# Mutating a minibinder against a hemerythrin-like domain

An aromatic phenylalanine, set in a helical surface rich in arginine, marks the binding site on the target, a hemerythrin-like domain-containing protein from Rhodospirillales. All structures and outcomes here were predicted by models, and experiments might show different effects on binding.

Target sequence: MPMASPQTLSTGVRDIDRGTEGLCYVMGRLFEPGVECRRQLNGHCDRTACTRLAALTKFMDRTFRQQESLMAEAAYPHEDHHRREHWRIIEQLRHMRDANVCADLDRQVVREVVAQWVSEHIPECDRRLGNWALTRRVRDPGR

Starting minibinder, 80 residues: MLTIEEIRKNEVYEYILIMLAAAIYFSGLKDKLTEEELQEAVDELFLEYSKKNGDKLPTYKEGDEMFKEFAKEFIKKLKQ

A model of the two together, with the target as the first chain:
């Protein structure tokens, strides 16, 4: 399931788009087919505390904090809905961690969760936020 | 003494490399360095740890702490 291109995902707001570009980078480096798992290369993995899931989750959490700061500064009227969407994906990732999902053996599950997020929420929700922020002249990257 | 090749196979190395790259994306600095320069920066970080700690590599917890401090200084230098 291919990721949408960064151009398709662009909002025009630098702080949002930097997060989207970083997500594409993380997915390409850790979750594309053929990318070998370091724990498997080293000959040991107990399926707990997966570092790839940790990297993805921390990256997305940071992206969301940046967007939430932007929403607060811009007085974005749909902030509560947007925050709930952020919470839902983070909880999905945390659930996969708690269920010991392997980012190598179960990578299709992770890719499908992120692909759904990219295809259904980022272009629509993030674009609406971006359009609102540009209308209010919220500065980038300093705010 | 660990070689660069051994260091680069480590799972915490991969985590730190990706997290530093992500921080560079957030800072708008992706065009200020190459992938090779990024990898060299993490190489140096892990070599320093290994030299100070008897040829050991950091745990995930140690790596996460190292990343937070290293990323601040690395990004600060890239902006100069």
């Amino acid at each position: 399931m291919p990721m949408a291109s960064p151009q398709t995902l662009s909002t025009g707001v630098r702080d949002i788009d930097r997060g989207t570009e970083g997500l594409c980078y993380v997915m390409g480096r850790l979750f594309e087919p053929g990318v070998e798992c370091r724990r498997q290369l080293n000959g040991h993995c107990d399926r707990t505390a997966c570092t790839r899931l940790a990297a993805l989750t921390k990256f997305m959490d940071r992206t969301f904090r940046q967007q939430e700061s932007l929403m607060a500064e811009a007085a974005y009227p749909h902030e509560d809905h947007h925050r709930r969407e952020h919470w839902r994906i983070i909880e999905q990732l945390r659930h996969m961690r708690d269920a010991n999902v392997c980012a190598d053996l179960d990578r299709q599950v992770v890719r499908e969760v992120v692909a759904q997020w990219v295809s259904e929420h980022i272009p629509e929700c993030d674009r609406r936020l971006g359009n609102w922020a540009l209308t209010r002249r919220v500065r980038d990257p300093g705010r | 003494m660990l070689t660069i090749e051994e260091i680069r196979k480590n799972e915490v190395y991969e985590y730190i490399l990706i997290m530093l790259a992500a921080a560079i994306y957030f800072s708008g600095l992706k065009d200020k360095l190459t992938e090779e320069e990024l990898q060299e920066a993490v190489d140096e970080l892990f070599l320093e740890y290994s030299k100070k700690n008897g040829d050991k590599l950091p745990t995930y917890k140690e790596g996460d702490e190292m990343f937070k401090e290293f990323a601040k200084e690395f990004i600060k230098k890239l902006k100069q």

That phenylalanine was the target's Phe59. The binder's second helix lay across it and the neighboring Tyr25, Val26 and Ala55, while binder carboxylates paired with the target's Arg29, Arg39, Arg52 and Lys58. Each candidate was made from the current lead, initially the starting design, and compared with it.

## E11R + L17Y + E35M

E11R + L17Y + E35M was predicted to diminish binding sharply. No reliable complex emerged, so the new contacts were unknown. The binder's Glu11 and Glu35 had formed salt bridges with the target's Arg39 and Arg29, while Leu17 had only grazed Arg29. Removing those acids and adding a positive charge plausibly suited this basic surface poorly.

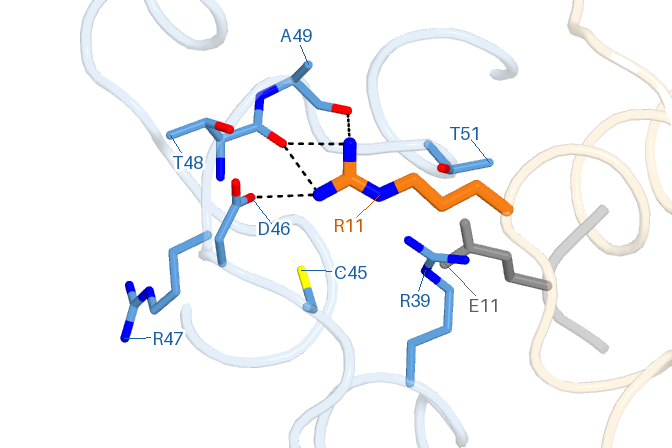
E11R near the target's Arg39, Arg47 and Thr51, with the old side chain gray, the new one orange and target residues blue. Here and below, any dashes link polar atoms that lie close in one sampled model; the description keeps to bonds found in a majority of the models.

## L2K + A23M

The predicted effect of L2K + A23M was positive, and this candidate became the current lead. Binder position 2, in a loop, made no lasting target contact in either form. On the second helix, Ala23 had scarcely reached the target's Arg62, whereas Met23 lay against both Arg62 and Phe59. The added nonpolar contact was the likelier source of the gain.

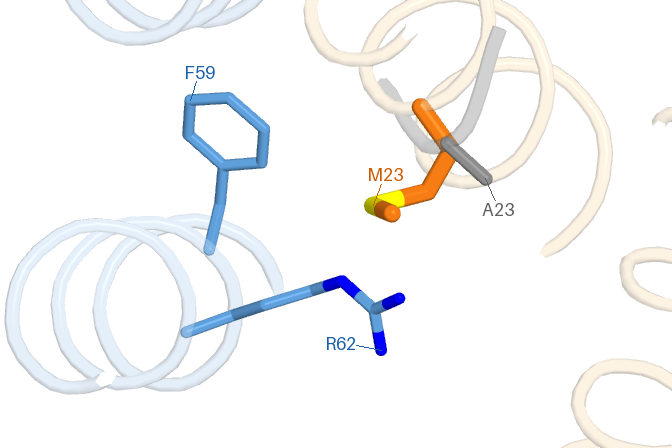
A23M beside the target's Phe59 and Arg62.

## I18L + A22G

I18L + A22G was expected to reduce affinity greatly and was dropped. The binder's Ile18 had contacted the target's Tyr25, Val26, Arg29 and Leu30; Leu18 kept only Arg29 and picked up Ala55. One helical turn away, Gly22 lacked the methyl group with which Ala22 had met the target's Phe59. Either change could have loosened the interface.

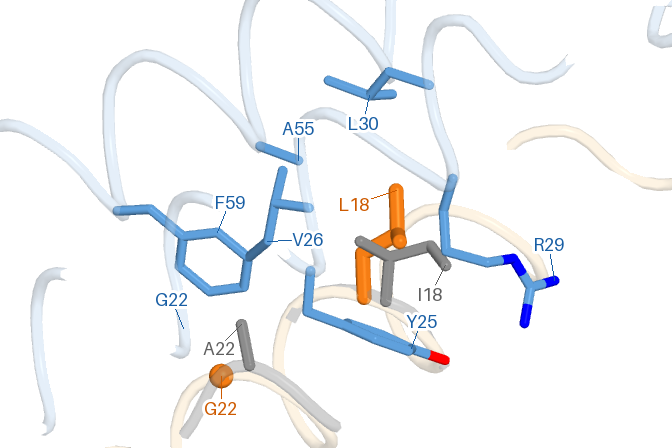
I18L and A22G with the target's Tyr25, Val26, Arg29, Leu30, Ala55 and Phe59.

## A22G + K68D

A22G + K68D was predicted to be very harmful. The binder's Gly22 again only brushed Phe59, and its Phe26 lost contact with the target's Arg62. On the fourth helix, Asp68 replaced a lysine that had sat near the target's like-charged Lys58. That exchange looked electrostatically favorable, so suspicion fell on the glycine.

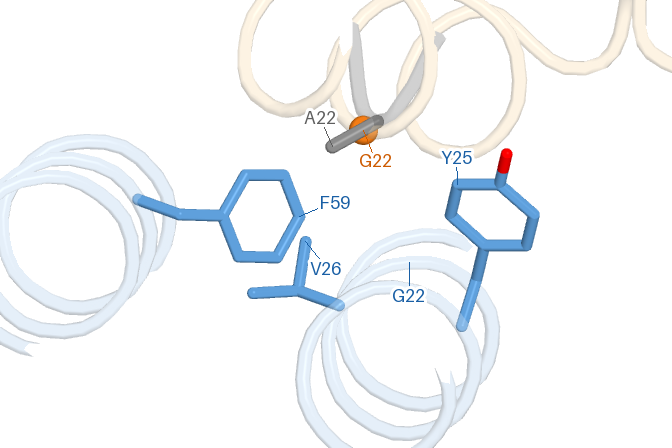
A22G facing the target's Gly22, Tyr25, Val26 and Phe59.

## E11S + F26E + K68D

E11S + F26E + K68D was expected to enhance affinity, and all three mutations were carried forward. The binder's Glu26 kept contact with the target's Phe59, reached Arg18 and formed a salt bridge with Arg62, giving up the phenylalanine's contacts with Gly19, Thr63 and Gln66. Asp68 removed the like charge near Lys58 without making a steady contact. Better charge matching may have outweighed the loss of the Arg39 salt bridge at Ser11.

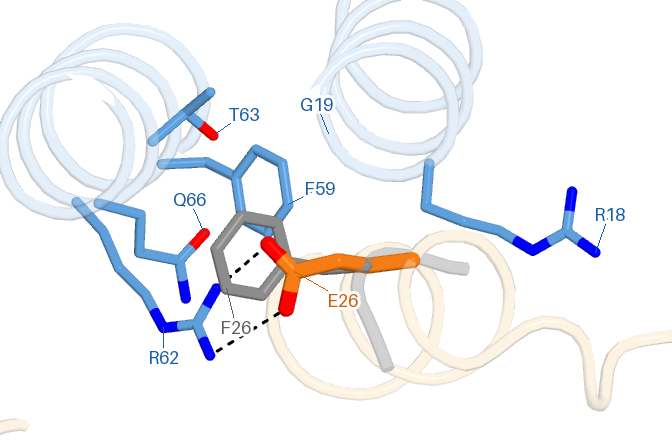
F26E among the target's Arg18, Phe59, Arg62, Thr63 and Gln66.

## K9Y + A22G + S27L

For K9Y + A22G + S27L, the predicted effect was strongly negative. The binder's Tyr9 gained contact with the target's Arg38, and Leu27, like the serine before it, hardly engaged the target. Gly22 gave up the alanine's close fit against the target's Gly22 and Phe59, a loss that the peripheral gain apparently could not offset.

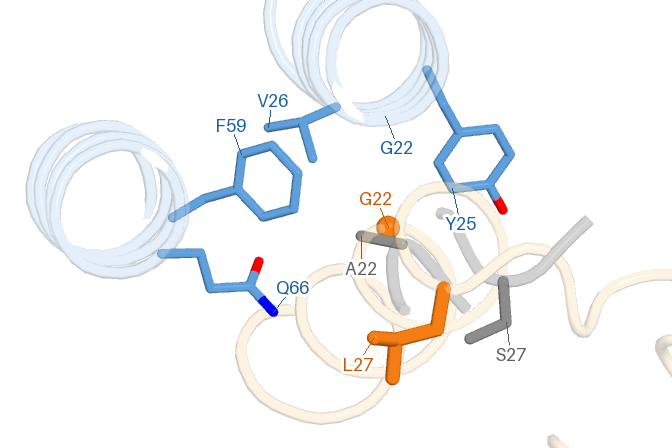
A22G and S27L with the target's Gly22, Tyr25, Val26, Phe59 and Gln66.

## A22G + E37Q + F46L

A22G + E37Q + F46L was expected to hurt substantially. Binder positions 37 and 46, on the third helix, had no stable target contact before or after, although Leu46 could have affected the fold. Gly22 again loosened the fit against Phe59, and new salt bridges from the binder's Asp64 and Asp68 to Lys58 did not compensate. Glycine's missing methyl and weak helix propensity offered a common explanation for the candidates carrying it.

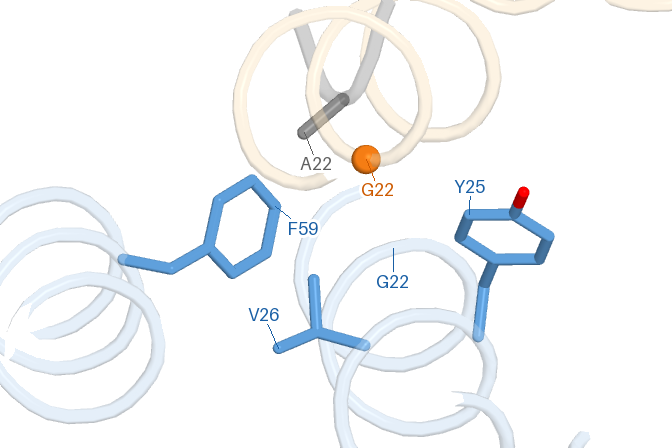
A22G opposite the target's Gly22, Tyr25, Val26 and Phe59.

## S11E + M19L + A21G

S11E + M19L + A21G was predicted to boost binding, giving a new current lead. The binder's restored Glu11 formed a salt bridge, this time with the target's Arg47. Leu19 kept the methionine's contacts with Ala55, Lys58 and Phe59, while Gly21 largely withdrew from the target's Tyr25. The salt bridge and leucine's less flexible side chain could both have contributed.

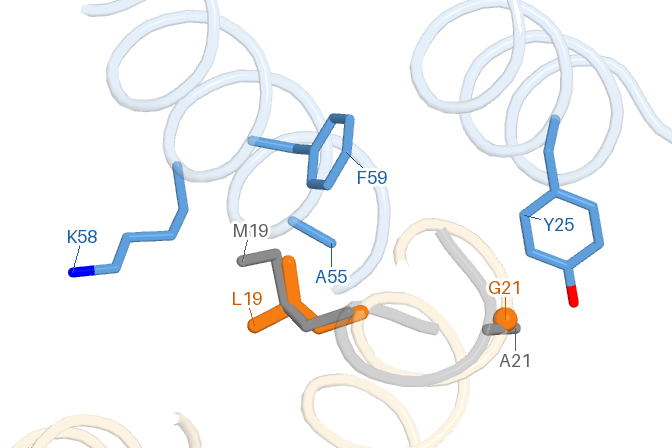
M19L and A21G with the target's Tyr25, Ala55, Lys58 and Phe59.

## A22Y + D64Y

A22Y + D64Y was expected to reduce affinity severely. The complex could not be modelled with confidence. The binder's Ala22 had fitted against the target's Gly22 and Phe59, whereas Asp64 had only skimmed Lys58. A tyrosine ring was probably too large for position 22, although the two mutations were not separated.

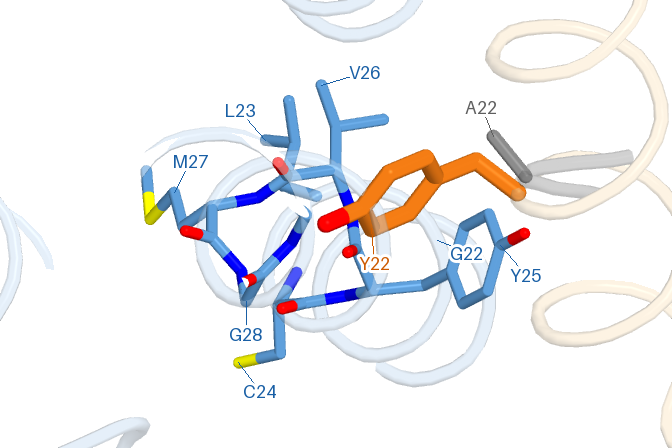
A22Y, laid onto the earlier design's pose, near the target's Gly22, Tyr25 and Val26.

## E11M + L38M

E11M + L38M was predicted to be harmful, and the current lead stayed. The binder's Met11 traded the Arg47 salt bridge for contact with the target's Ala49 and a backbone hydrogen bond to Thr51. Met38 on the third helix made only a glancing contact with Tyr25. The lost charge pair, along with the binder's Met23 slipping off Phe59, may have explained the decline.

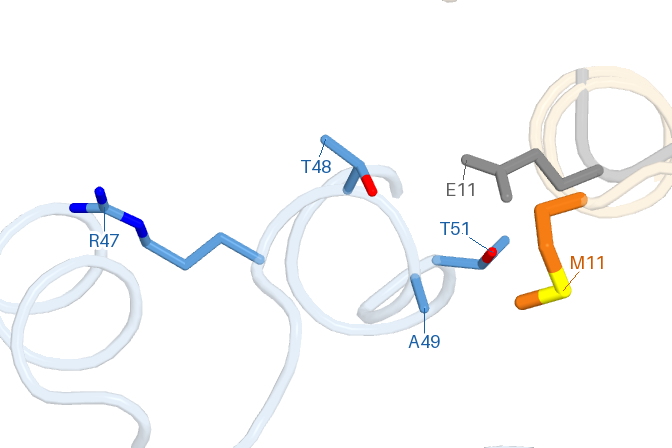
E11M beside the target's Arg47, Thr48, Ala49 and Thr51.

## L19A + E26N + D64Y

The predicted effect of L19A + E26N + D64Y was heavily negative. The binder's Ala19 lost all of the leucine's contacts with the target's Ala55, Lys58 and Phe59. Asn26 exchanged the Arg62 salt bridge for hydrogen bonds to Thr63 and Gln66, and Tyr64 settled against Lys58. The gap left at position 19 seemed the most likely cause.

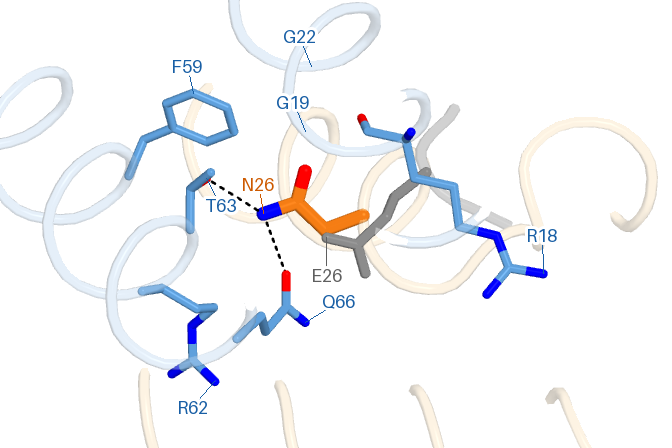
E26N with the target's Arg18, Phe59, Arg62, Thr63 and Gln66.

## Y25I + E26M

Y25I + E26M was predicted to be helpful and entered the current lead. The binder's Ile25 contacted the target's Glu21, Gly22 and Tyr25, where the tyrosine had met only Tyr25. Met26 gave up the salt bridge but lay along Phe59, Arg62, Thr63 and Gln66, suggesting that broad contact could replace charge pairing here. The binder's Glu11 also moved from Arg47 back to Arg39.

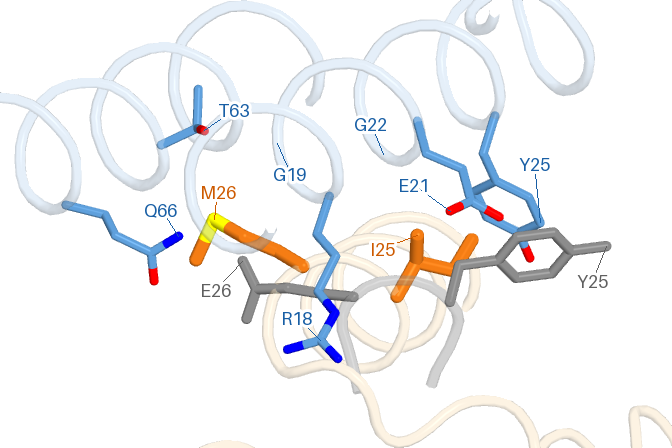
E26M and Y25I with the target's Arg18, Glu21, Gly22, Tyr25, Thr63 and Gln66.

## L19K + M23R

L19K + M23R was predicted to diminish binding markedly. The binder's Lys19 kept none of the leucine's contacts with Ala55, Lys58 and Phe59. Arg23 lost the methionine's fit against Phe59 and placed a positive charge near the target's Arg62. Lost nonpolar contact and charge repulsion probably acted together.

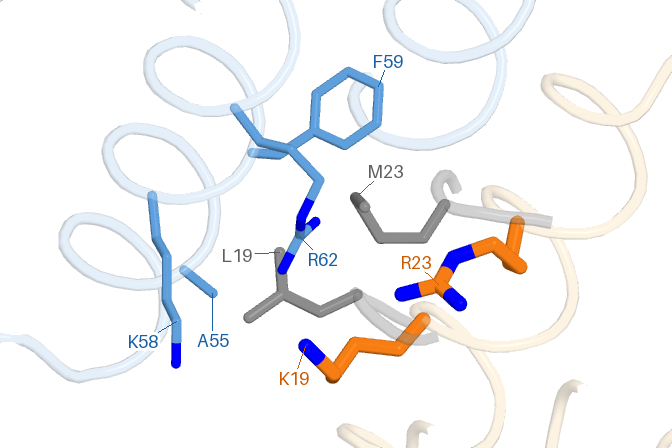
L19K and M23R facing the target's Ala55, Lys58, Phe59 and Arg62.

## R8W + I18L

R8W + I18L was predicted to be harmless, with no clear gain, and was not kept. On the binder's first helix, Trp8 preserved the backbone hydrogen bond to the target's Arg38, which required no particular side chain. Leu18 retained Tyr25, Val26 and Arg29 but lost Leu30. This tolerance suggested that A22G had been the main liability in the earlier I18L + A22G candidate.

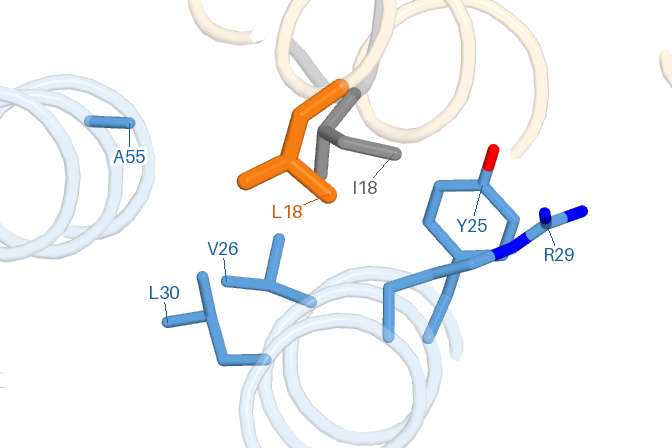
I18L among the target's Tyr25, Val26, Arg29, Leu30 and Ala55.

## E11Q + E14I + D68S

E11Q + E14I + D68S was expected to hurt and was discarded. The binder's Gln11 still touched the target's Arg39 but could not form a salt bridge. Ile14 lost the glutamate's bridges to Arg38 and Arg52, and Ser68 lost the aspartate's bridges to Lys58 and Arg62. Stripping acids from both ends of the interface was the probable cause.

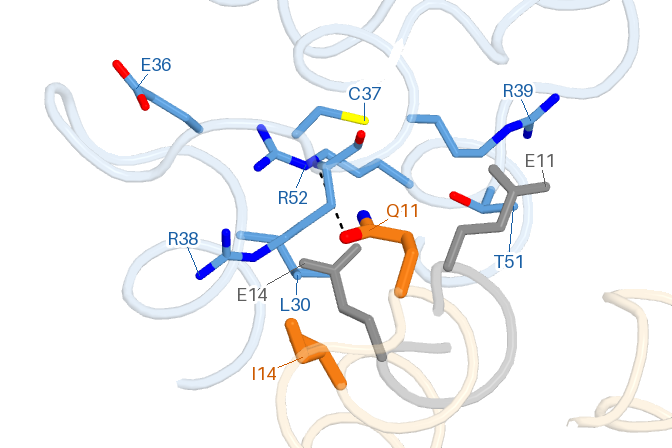
E11Q and E14I near the target's Leu30, Arg38, Arg39, Thr51 and Arg52.

## I25Q + L38K

I25Q + L38K was expected to reduce affinity greatly. The binder's Gln25 touched the same target residues as the isoleucine, Glu21, Gly22 and Tyr25, and position 38 stayed at the fringe of Tyr25. The binder's Ile18 lost contact with that ring, but the contacts did not explain so large a drop. Replacing nonpolar side chains with polar ones may have been costly.

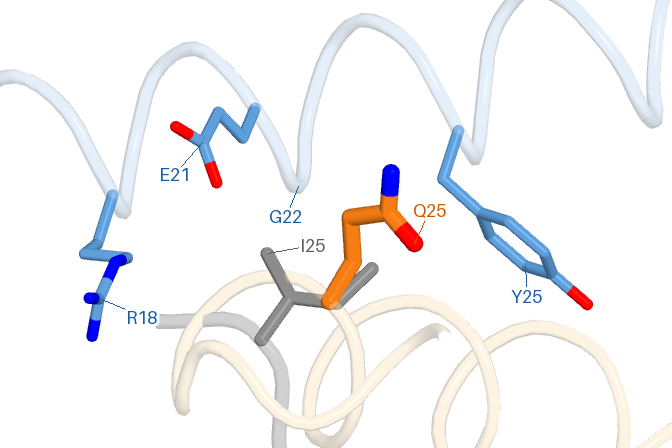
I25Q beside the target's Arg18, Glu21, Gly22 and Tyr25.

## The final design and what the predictions favored

The best design was the lead produced by Y25I + E26M. It differed from the start by L2K + M19L + A21G + A23M + Y25I + F26M + K68D, had a confidently modelled interface and was predicted to bind far better.

Final sequence: MKTIEEIRKNEVYEYILILLGAMIIMSGLKDKLTEEELQEAVDELFLEYSKKNGDKLPTYKEGDEMFDEFAKEFIKKLKQ

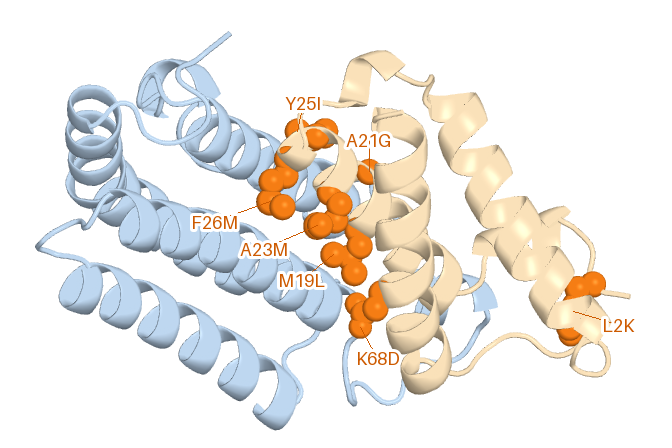
The final complex, with the target pale blue, the binder pale orange and side chains that differ from the start as orange spheres.

The predictions favored a nonpolar center on the binder's second helix, though mutations were always tested in groups. Leu19, Ala22, Met23 and Met26 surrounded the target's Phe59, with glutamate also workable at position 26. Isoleucine or leucine at binder position 18, together with Ile25, covered the region around the target's Tyr25. Position 22 appeared to need alanine's small size, since every candidate with glycine or tyrosine there fared far worse.

Around this center, the predictions favored acids: the binder's Glu11 and Glu14 toward the target's Arg38, Arg39 and Arg52, and Asp64 and Asp68 toward Lys58, with Asp68 also reaching Arg62. They disfavored candidates that placed positive charges at binder positions 11, 19 or 23, shortened position 19, combined polar residues at 25 and 38, or neutralized several acids at once.